Biochemist: The target is a PIN domain-containing protein from Cyanophyceae, and the binder is an antibody Fv.

Target: MADKIFIDTAAWIALLNSRDALHDKARLIMDNLMKQKHPLITTEFVLMEVADAISSPTVRSKTIDFIDNLLSLPILLIIPASQDLWKAGWQFYKQRPDKEWGLTESVL

Starting design: VH: QVQLQESGGGLVQPRGSLKLSCAASGFTFSDYFMNWVRQAPGKGLEWVARIDPKSLNYATYYADSVRDRFTISRDDSQSMLYLQMNNLKTEDTGIYYCVRDWLGYEDKYWGQGTTLTVSS VL: DIQLTQSPSSLAVSAGEKVTMNCKSSQNLLFVLLEKDFLAWYRQKPGQSPKLLIYWASDRASGVPDRFTGSGSGTDFTLTISSVQAEDLAVYYCKQGLKPPTFGGGTKLEIK

A model of the two together, with the target as the first chain:
């Protein structure tokens, strides 16, 4: 039984953006994980963060298509937000109004 | 050798119920997506239901045509796949195939099928 | 759900001819993690269970002759048989593997 692998925001961005320096490596790792039958797990909160990171008007339709495609992937378990978990996450987000926690430091 | 053997088909009246089984051998059953696919006489293939492996929490998915009437389940300890079919209709008539799959790689197998006839 | 529309619904050709059949999807079939289209082609000979011919839109399954070629991307896909043989008499189905999976209506190939 292969362990579940959590995919975070940075990993999704590397997979989405073909110009990311780690794009080709991320795809190779992903192919190997699937061949070894590793299930994938992420959260709705992570996907919201991906959407926020690439939400400019010029790429909005691409971001929508990407997220919609992820919702259709057979091996991806997306943990839904609970009302309580959503409220807690939203309060945390509001405490960071410029969304620069971690992103501006690039130590991600 | 991978083997999939369906059973439990037969003749049933409309609004009746029937349970199909599929015995699997030759592979680690708990690792795979398992599906039922059906084919009405003289018609095309129709995906019916899928149940995910244990690692994906046994999530289930159904075609709209069978939602709320059919229940897919599995017993990994006995390597068995099931399809409980309730409130059967004449359009449910056909051959039902048990199908092993992992992400559409060539590593997939079909059983020989079992026939359901729904007729008054 | 993702609709797959196959065309033509049937065709008849002589042995040795080239055959092309199409599958059109209502949605993009890109499997984003691998940048490959999650589309397969199956052949079902009379009285038999379906057999996989092509997976990931263009990869031939083991033992499938070179005359079978899958092509296309996104929403438009093609199965080509470069020189049809008598044993190719069958119905051909496309299938998408995103969730929930679905099949096309089939293309029946007859040999004159």
């Amino acid at each position: 039984m292969a362990d579940k692998i959590f995919i975070d925001t940075a990993a999704w961005i590397a997979l989405l953006n073909s110009r990311d320096a780690l794009h080709d490596k991320a795809r190779l790792i992903m192919d190997n994980l699937m061949k070894q039958k590793h299930p994938l797990i992420t959260t709705e909160f992570v996907l919201m963060e991906v959407a926020d990171a690439i939400s400019s008007p010029t790429v909005r339709s691409k971001t929508i298509d990407f997220i919609d495609n992820l919702l259709s992937l057979p091996i991806l378990l997306i943990i839904p937000a609970s009302q309580d978990l959503w409220k807690a996450g939203w309060q945390f987000y509001k405490q960071r109004p410029d969304k620069e926690w971690g992103l501006t430091e690039s130590v991600l | 050798q991978v083997q999939l053997q369906e059973s439990g088909g037969g003749l049933v009246q409309p609004r009746g119920s029937l349970k199909l089984s599929c015995a699997a051998s030759g592979f680690t059953f708990s690792d795979y997506f398992m599906n039922w696919v059906r084919q009405a006489p003289g018609k095309g293939l129709e995906w019916v239901a899928r149940i995910d492996p244990k690692s994906l929490n046994y999530a289930t998915y159904y075609a709209d045509s069978v939602r709320d009437r059919f229940t897919i389940s599995r017993d990994d300890s006995q390597s068995m796949l099931y399809l409980q079919m309730n409130n059967l209709k004449t359009e449910d008539t056909g051959i039902y195939y048990c199908v092993r799959d992992w992400l559409g790689y060539e590593d997939k197998y079909w059983g020989q099928g079992t026939t359901l006839t729904v007729s008054s | 759900d993702i609709q797959l529309t196959q065309s033509p619904s049937s065709l008849a050709v002589s042995a040795g001819e080239k055959v092309t059949m199409n599958c059109k999807s209502s949605q993009n079939l890109l499997f984003v993690l691998l940048e490959k289209d999650f589309l397969a082609w199956y052949r079902q000979k009379p009285g038999q269970s379906p057999k996989l011919l092509i997976y990931w839109a263009s990869d031939r399954a083991s033992g499938v002759p070179d005359r079978f070629t899958g092509s296309g991307s996104g929403t438009d896909f093609t199965l080509t048989i470069s020189s049809v043989q008598a044993e190719d008499l069958a119905v051909y189905y496309c299938k998408q593997g995103l969730k929930p999976p679905t099949f096309g209506g089939g293309t029946k190939l007859e040999i004159k």

How does the antibody sit?

Structural biologist: All structures and binding effects here are computed estimates, not measurements. Numbering runs sequentially along each chain, and residues labelled neither heavy nor light are the target's.

In CDR-L1, light Phe31, Val32, Leu33 and Leu34 cover a helical surface including Met30, Met34, Phe66 and Asn69, while light Glu35 forms a salt bridge with Arg27. The heavy loops meet the target's loop residues Lys37, Pro39, Pro74 and Ile75, and heavy Trp102 hydrogen-bonds to the backbone of Met34.

Biochemist: What does heavy N57G do?

Structural biologist: Predicted affinity rises, and this variant becomes the template. In CDR-H2, heavy Asn57 hydrogen-bonds to Lys4, whereas glycine makes no lasting contact. Elsewhere, heavy Tyr105 gains a hydrogen bond to the backbone of Asp31 and packs against Met34. Glycine's flexibility may let the heavy loops settle better.

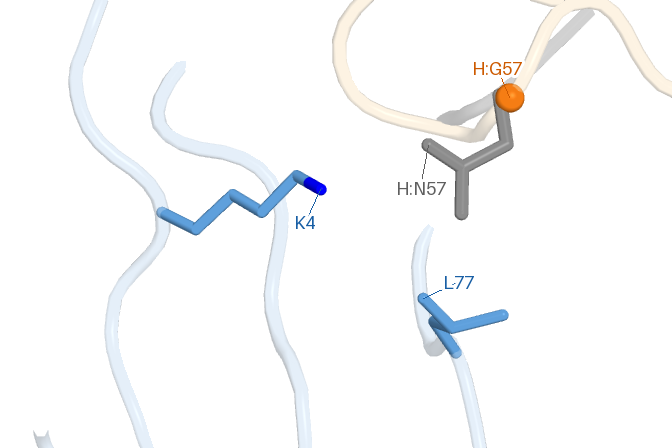
Heavy N57G near target Lys4 and Leu77, with the old side chain in gray, the new in orange and target residues in blue. Dashes in these pictures mark polar contacts in a single prediction; a bond that most other predictions lack is treated as absent in the text.

Biochemist: And heavy L103I + light L33H + light L34K?

Structural biologist: That combination is predicted to destabilize the complex severely, so the template stays. Heavy Leu103, in CDR-H3, lies against Met34, Pro74 and Ile75. Light Leu33 reaches Trp12, Met30, Met34, Leu70 and Leu73, and light Leu34 covers Met30, Asp31 and Met34. The variant has no reliable placement. Putting polar groups on this greasy surface could be costly, but the three changes can't be separated.

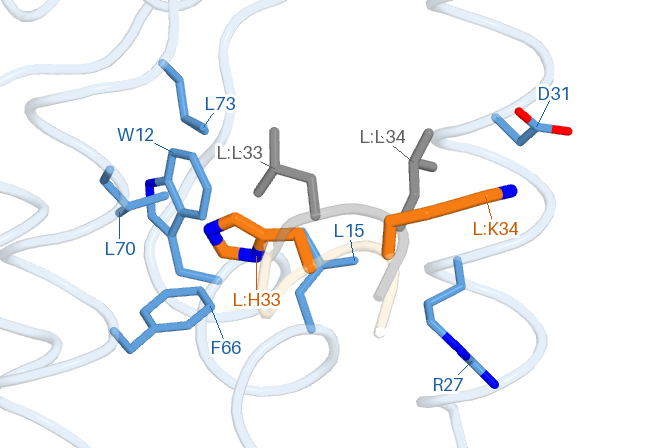
Light L33H + light L34K laid onto the earlier pose, with target residues including Trp12, Asp31, Phe66 and Leu73.

Biochemist: What about heavy W102S + light L34Y + light K99L?

Structural biologist: Predicted affinity falls sharply, and we keep the template. Besides its backbone hydrogen bond, heavy Trp102 packs against Lys37 and Ile75, a reach serine lacks. Tyrosine needs more room than light Leu34 beside Met30 and Met34, and light Lys99 in CDR-L3 rests on Ser72 and Pro74. Any of these changes could matter, and the variant's pose is too uncertain to say which.

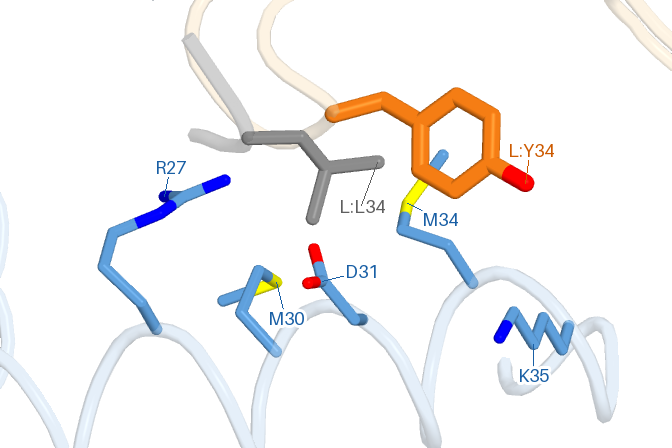
Light L34Y with target Arg27, Met30, Asp31, Met34 and Lys35.

Biochemist: How does light L33N fare alone?

Structural biologist: Predicted affinity is essentially unchanged, and the template stands. Asparagine gives up the leucine's hydrophobic contacts and packs against Phe66 instead. Light Val32 also loses its packing on Asn69, and light Glu35 its hydrogen bond to His23. The contacts don't explain this tolerance, but it cautions against blaming polarity at light 33 for the earlier drop.

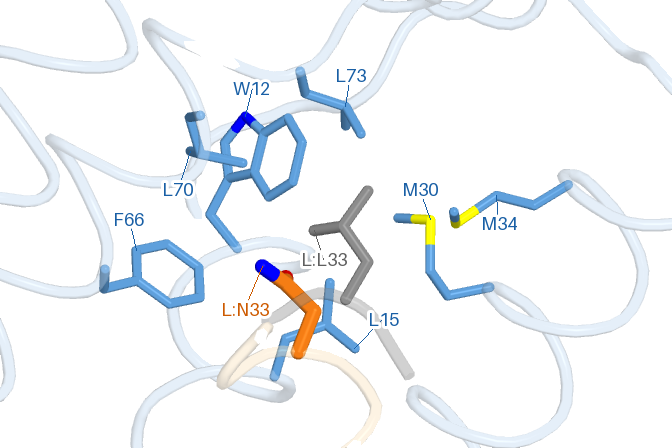
Light L33N among target residues including Trp12, Met30, Met34, Phe66 and Leu73.

Biochemist: What happens with heavy Y105D?

Structural biologist: The complex is predicted to be about as stable as before, so the change isn't adopted. Heavy Tyr105, in CDR-H3, hydrogen-bonds to Asp31 and lies against Met34 and Lys35. The short aspartate holds none of these. Heavy Trp102 and Leu103 also lose their hold on Met34, while heavy Phe33 picks up Ile75. The tyrosine seems dispensable in this template.

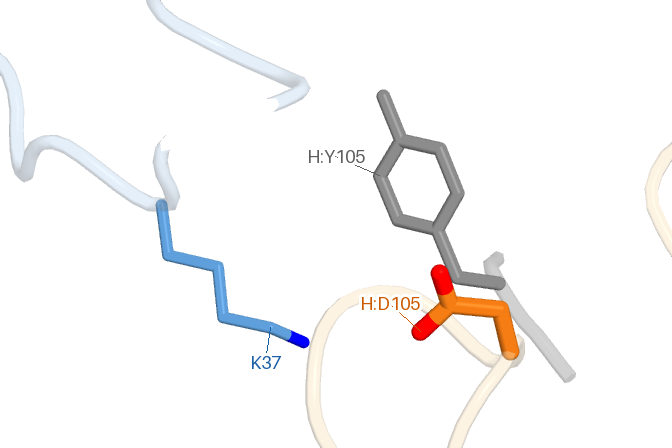
Heavy Y105D near target Lys37, with the old binder laid onto the new pose.

Biochemist: And heavy Y105S + light G97V + light L98I?

Structural biologist: Together they are predicted to destabilize the complex and are left behind. Serine, like aspartate, drops the tyrosine's contacts. In CDR-L3, light Gly97 only grazes Pro74 and valine makes no persistent contact, while isoleucine at light 98 brushes Ser72 much as leucine does. Since losing the tyrosine was tolerated before, I suspect that two beta-branched residues strain CDR-L3, though neither is isolated.

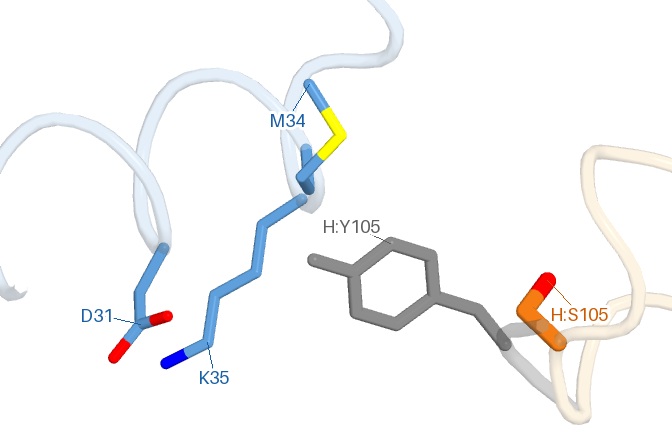
Heavy Y105S with target Asp31, Met34 and Lys35.

Biochemist: What does light F31L give?

Structural biologist: Predicted affinity falls, so phenylalanine stays. Its ring spans Met34 and Leu73, whereas leucine reaches only Leu73. Light Leu30 and Val32 gain backbone hydrogen bonds to Asn69, but heavy Leu103 loses Met34 and heavy Tyr105 loses its hydrogen bonds to Asp31. The larger ring may help seat both chains around Met34.

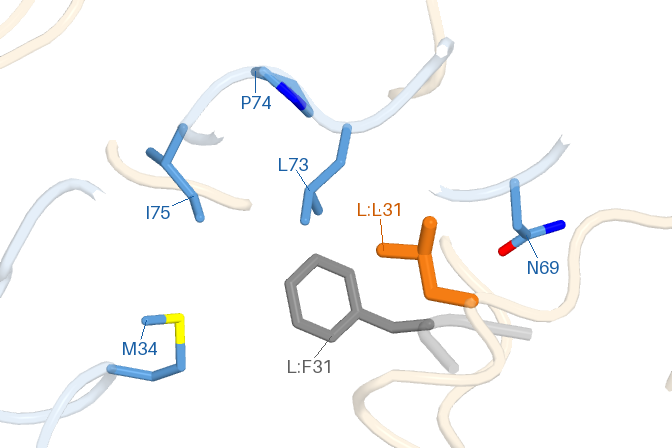
Light F31L with target Met34, Asn69, Leu73, Pro74 and Ile75.

Biochemist: How about heavy Y32R?

Structural biologist: It is predicted to stabilize the complex and gives us a new template. Both side chains at this CDR-H1 position pack against Lys37. Arginine also brings a positive charge close to that lysine, which would ordinarily be unfavorable, so the contacts don't account for the gain.

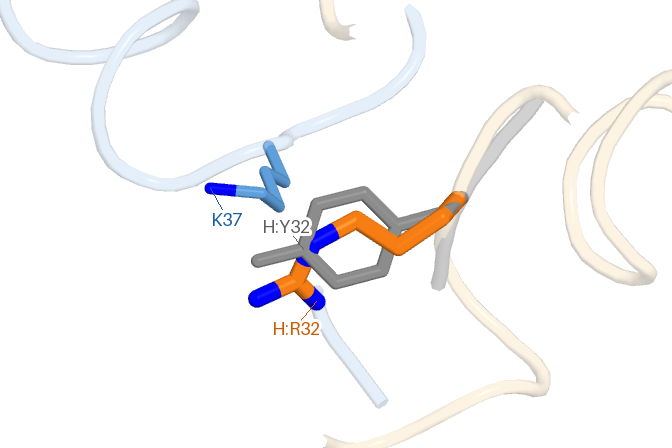
Heavy Y32R beside target Lys37.

Biochemist: And light L98S?

Structural biologist: Predicted affinity rises, and serine is carried forward. The leucine only skims Ser72 and Leu73, and serine has no regular partner, but the pose shifts. Heavy Leu56 moves from Pro39 to Pro74, light Phe31 gains Asn69, and light Val32 gains Lys62. Heavy Lys54 and Ser55 let go of Met1 and Pro39, respectively. Trimming a side chain at the rim may allow a better overall seating.

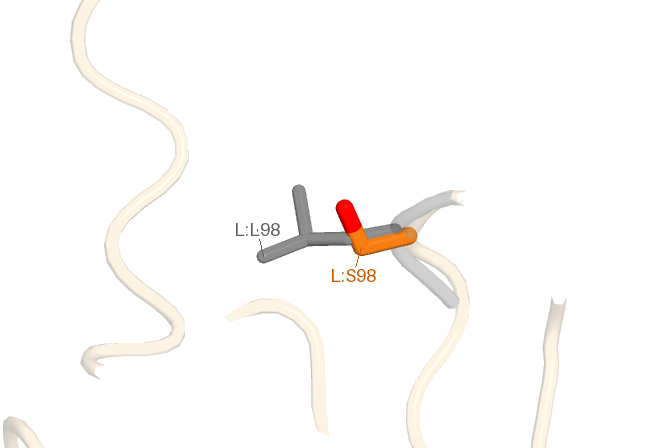
Light L98S, with the old binder laid onto the new pose and no target residue near enough to draw.

Biochemist: What does heavy R32Y do in this template?

Structural biologist: Restoring tyrosine is predicted to destabilize the complex greatly, so arginine remains. Tyrosine still packs against Lys37, and heavy Phe33 and Leu103 gain contacts with Ile75. However, the newly acquired contacts of heavy Leu56, light Phe31 and light Val32 disappear. Arginine may support the shifted pose, although its local contacts don't show how.

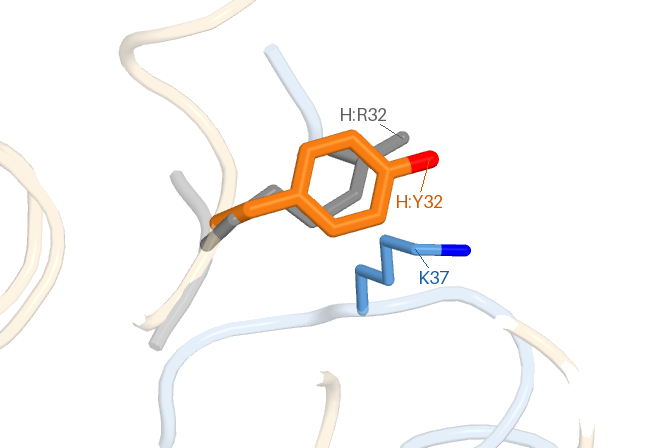
Heavy R32Y beside target Lys37, with the old binder laid onto the new pose.

Biochemist: What about heavy D107N?

Structural biologist: Predicted affinity drops steeply, and the template keeps its aspartate. Heavy Asp107, in CDR-H3, forms a salt bridge with Lys37, while the similarly sized but neutral asparagine makes no stable contact. Heavy Tyr105 and light Leu33 lose some packing too. The charge probably matters, perhaps all the more with heavy Arg32 near the same lysine.

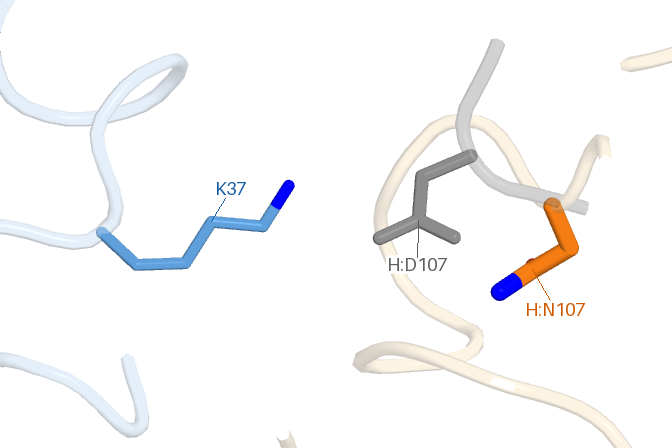
Heavy D107N beside target Lys37.

Biochemist: And light V32K?

Structural biologist: A large destabilization is predicted, so valine stays. It packs against Lys62, Asp65 and Phe66, and its backbone hydrogen-bonds to Asn69. Lysine keeps that bond and forms a salt bridge with Asp65, but gives up the packing. The pose shifts, parting heavy Leu56 from Pro74 and light Phe31 from Asn69. The new charge pair apparently can't replace a compact fit against the helix.

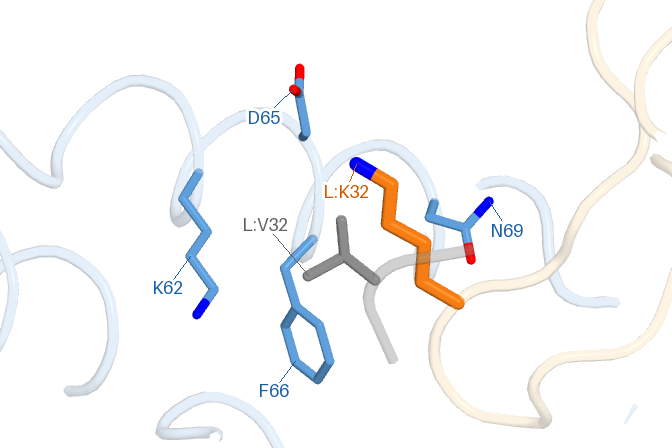
Light V32K with target Lys62, Asp65, Phe66 and Asn69.

Biochemist: How does heavy P53M turn out?

Structural biologist: Predicted affinity falls, and the template is retained. Heavy Pro53, in CDR-H2, sits against Pro74, whereas methionine merely brushes Lys37 and Ile75. Light Leu33 also loses packing on Asn69 and Leu73. Proline likely supplies both a close fit and a rigid loop, which a flexible chain would not.

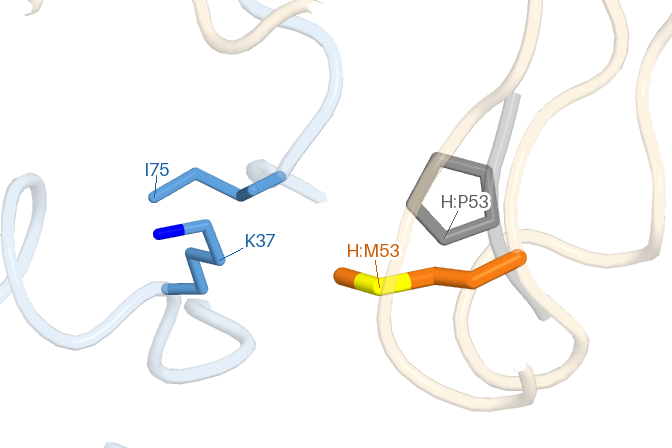
Heavy P53M near target Lys37 and Ile75, with the old binder laid onto the new pose.

Biochemist: What of heavy S30D + heavy D31Y + heavy E106D?

Structural biologist: This set is predicted to stabilize the complex, and all three changes enter the template. Heavy Asp31 hardly reaches Lys37, but tyrosine there packs against Pro74 and Ile75. Neither residue at heavy 30 engages the target, and heavy 106 goes from no steady contact to grazing Lys35. An aromatic ring on that nonpolar loop is a plausible explanation, but no variant tests it alone.

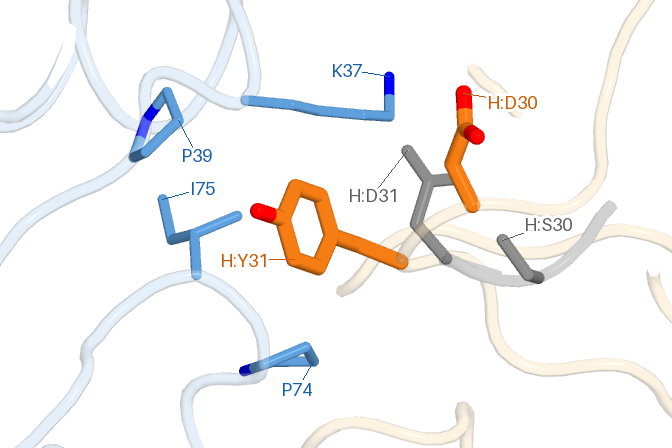
Heavy D31Y + heavy S30D with target Lys37, Pro39, Pro74 and Ile75.

Biochemist: And light V32I?

Structural biologist: It is predicted to destabilize the complex, so valine is kept. Isoleucine packs against the same Lys62, Asp65 and Phe66 and retains the backbone bond to Asn69, so the contacts give no explanation. As lysine also fared worse, the site may have little room for anything longer than valine.

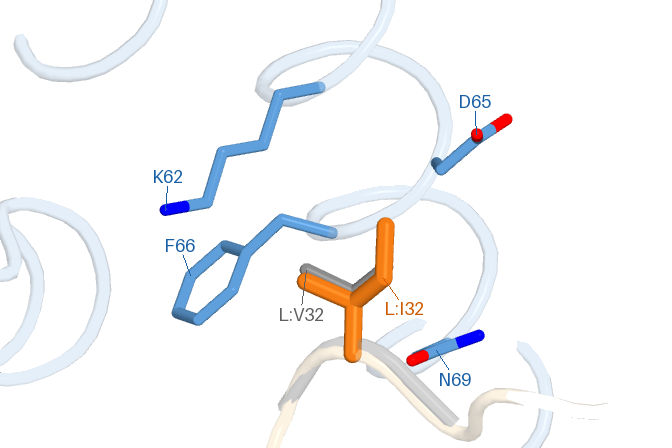
Light V32I with target Lys62, Asp65, Phe66 and Asn69.

Biochemist: What does light K36H do?

Structural biologist: Predicted affinity falls a long way, and the template is unchanged. Light Lys36, in CDR-L1, forms a salt bridge with Asp31 on the target. Histidine is shorter and mostly neutral, so it probably can't sustain that pairing, though the variant yields no dependable pose to inspect.

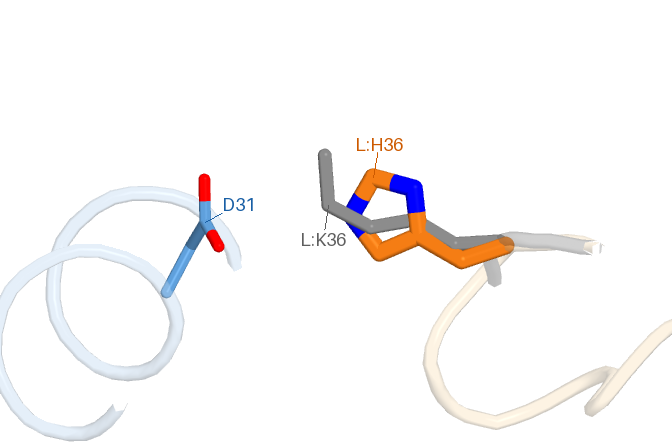
Light K36H laid onto the earlier pose, beside target Asp31.

Biochemist: Which design is best overall?

Structural biologist: The one carrying heavy S30D + D31Y + Y32R + N57G + E106D and light L98S. Its predicted affinity is far above that of the starting design, and its interface is modelled with confidence.

Final design: VH: QVQLQESGGGLVQPRGSLKLSCAASGFTFDYRFMNWVRQAPGKGLEWVARIDPKSLGYATYYADSVRDRFTISRDDSQSMLYLQMNNLKTEDTGIYYCVRDWLGYDDKYWGQGTTLTVSS VL: DIQLTQSPSSLAVSAGEKVTMNCKSSQNLLFVLLEKDFLAWYRQKPGQSPKLLIYWASDRASGVPDRFTGSGSGTDFTLTISSVQAEDLAVYYCKQGSKPPTFGGGTKLEIK

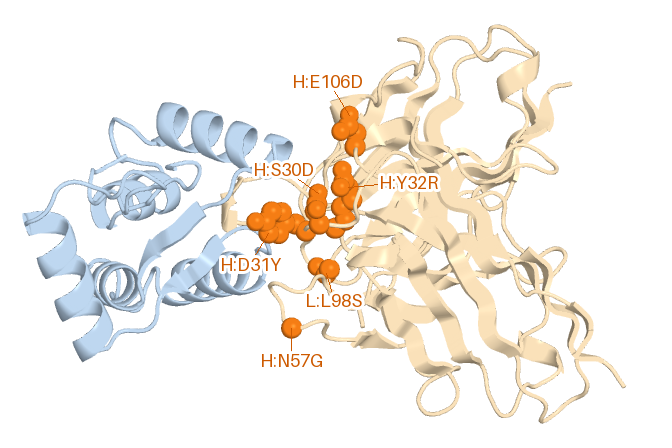
The final complex, with the target in pale blue, the binder in pale orange and side chains that differ from the start as orange spheres.

Biochemist: So what does this target want from a binder?

Structural biologist: The predictions favor nonpolar cover over two areas. On the helices, CDR-L1 does best with an aromatic ring at light 31 and a compact valine at light 32, whose backbone bonds to Asn69. Light Leu33 and Leu34 cover Met30 and its neighbours, though light 33 tolerates asparagine. Around Pro74 and Ile75, heavy Pro53 is preferred to methionine, alongside heavy Tyr31, Phe33 and Trp102, whose individual contributions are untested.

They also favor an acid at heavy 107 facing Lys37 and a lysine at light 36 facing the target's Asp31. Arginine is preferred to tyrosine at heavy 32, despite its charge. Small residues suit heavy 57 and light 98, apparently by letting other contacts form.

The changes to avoid, by these predictions, are removing either of those salt bridges, lengthening light 32, shrinking light 31, and replacing several hydrophobic contact residues at once.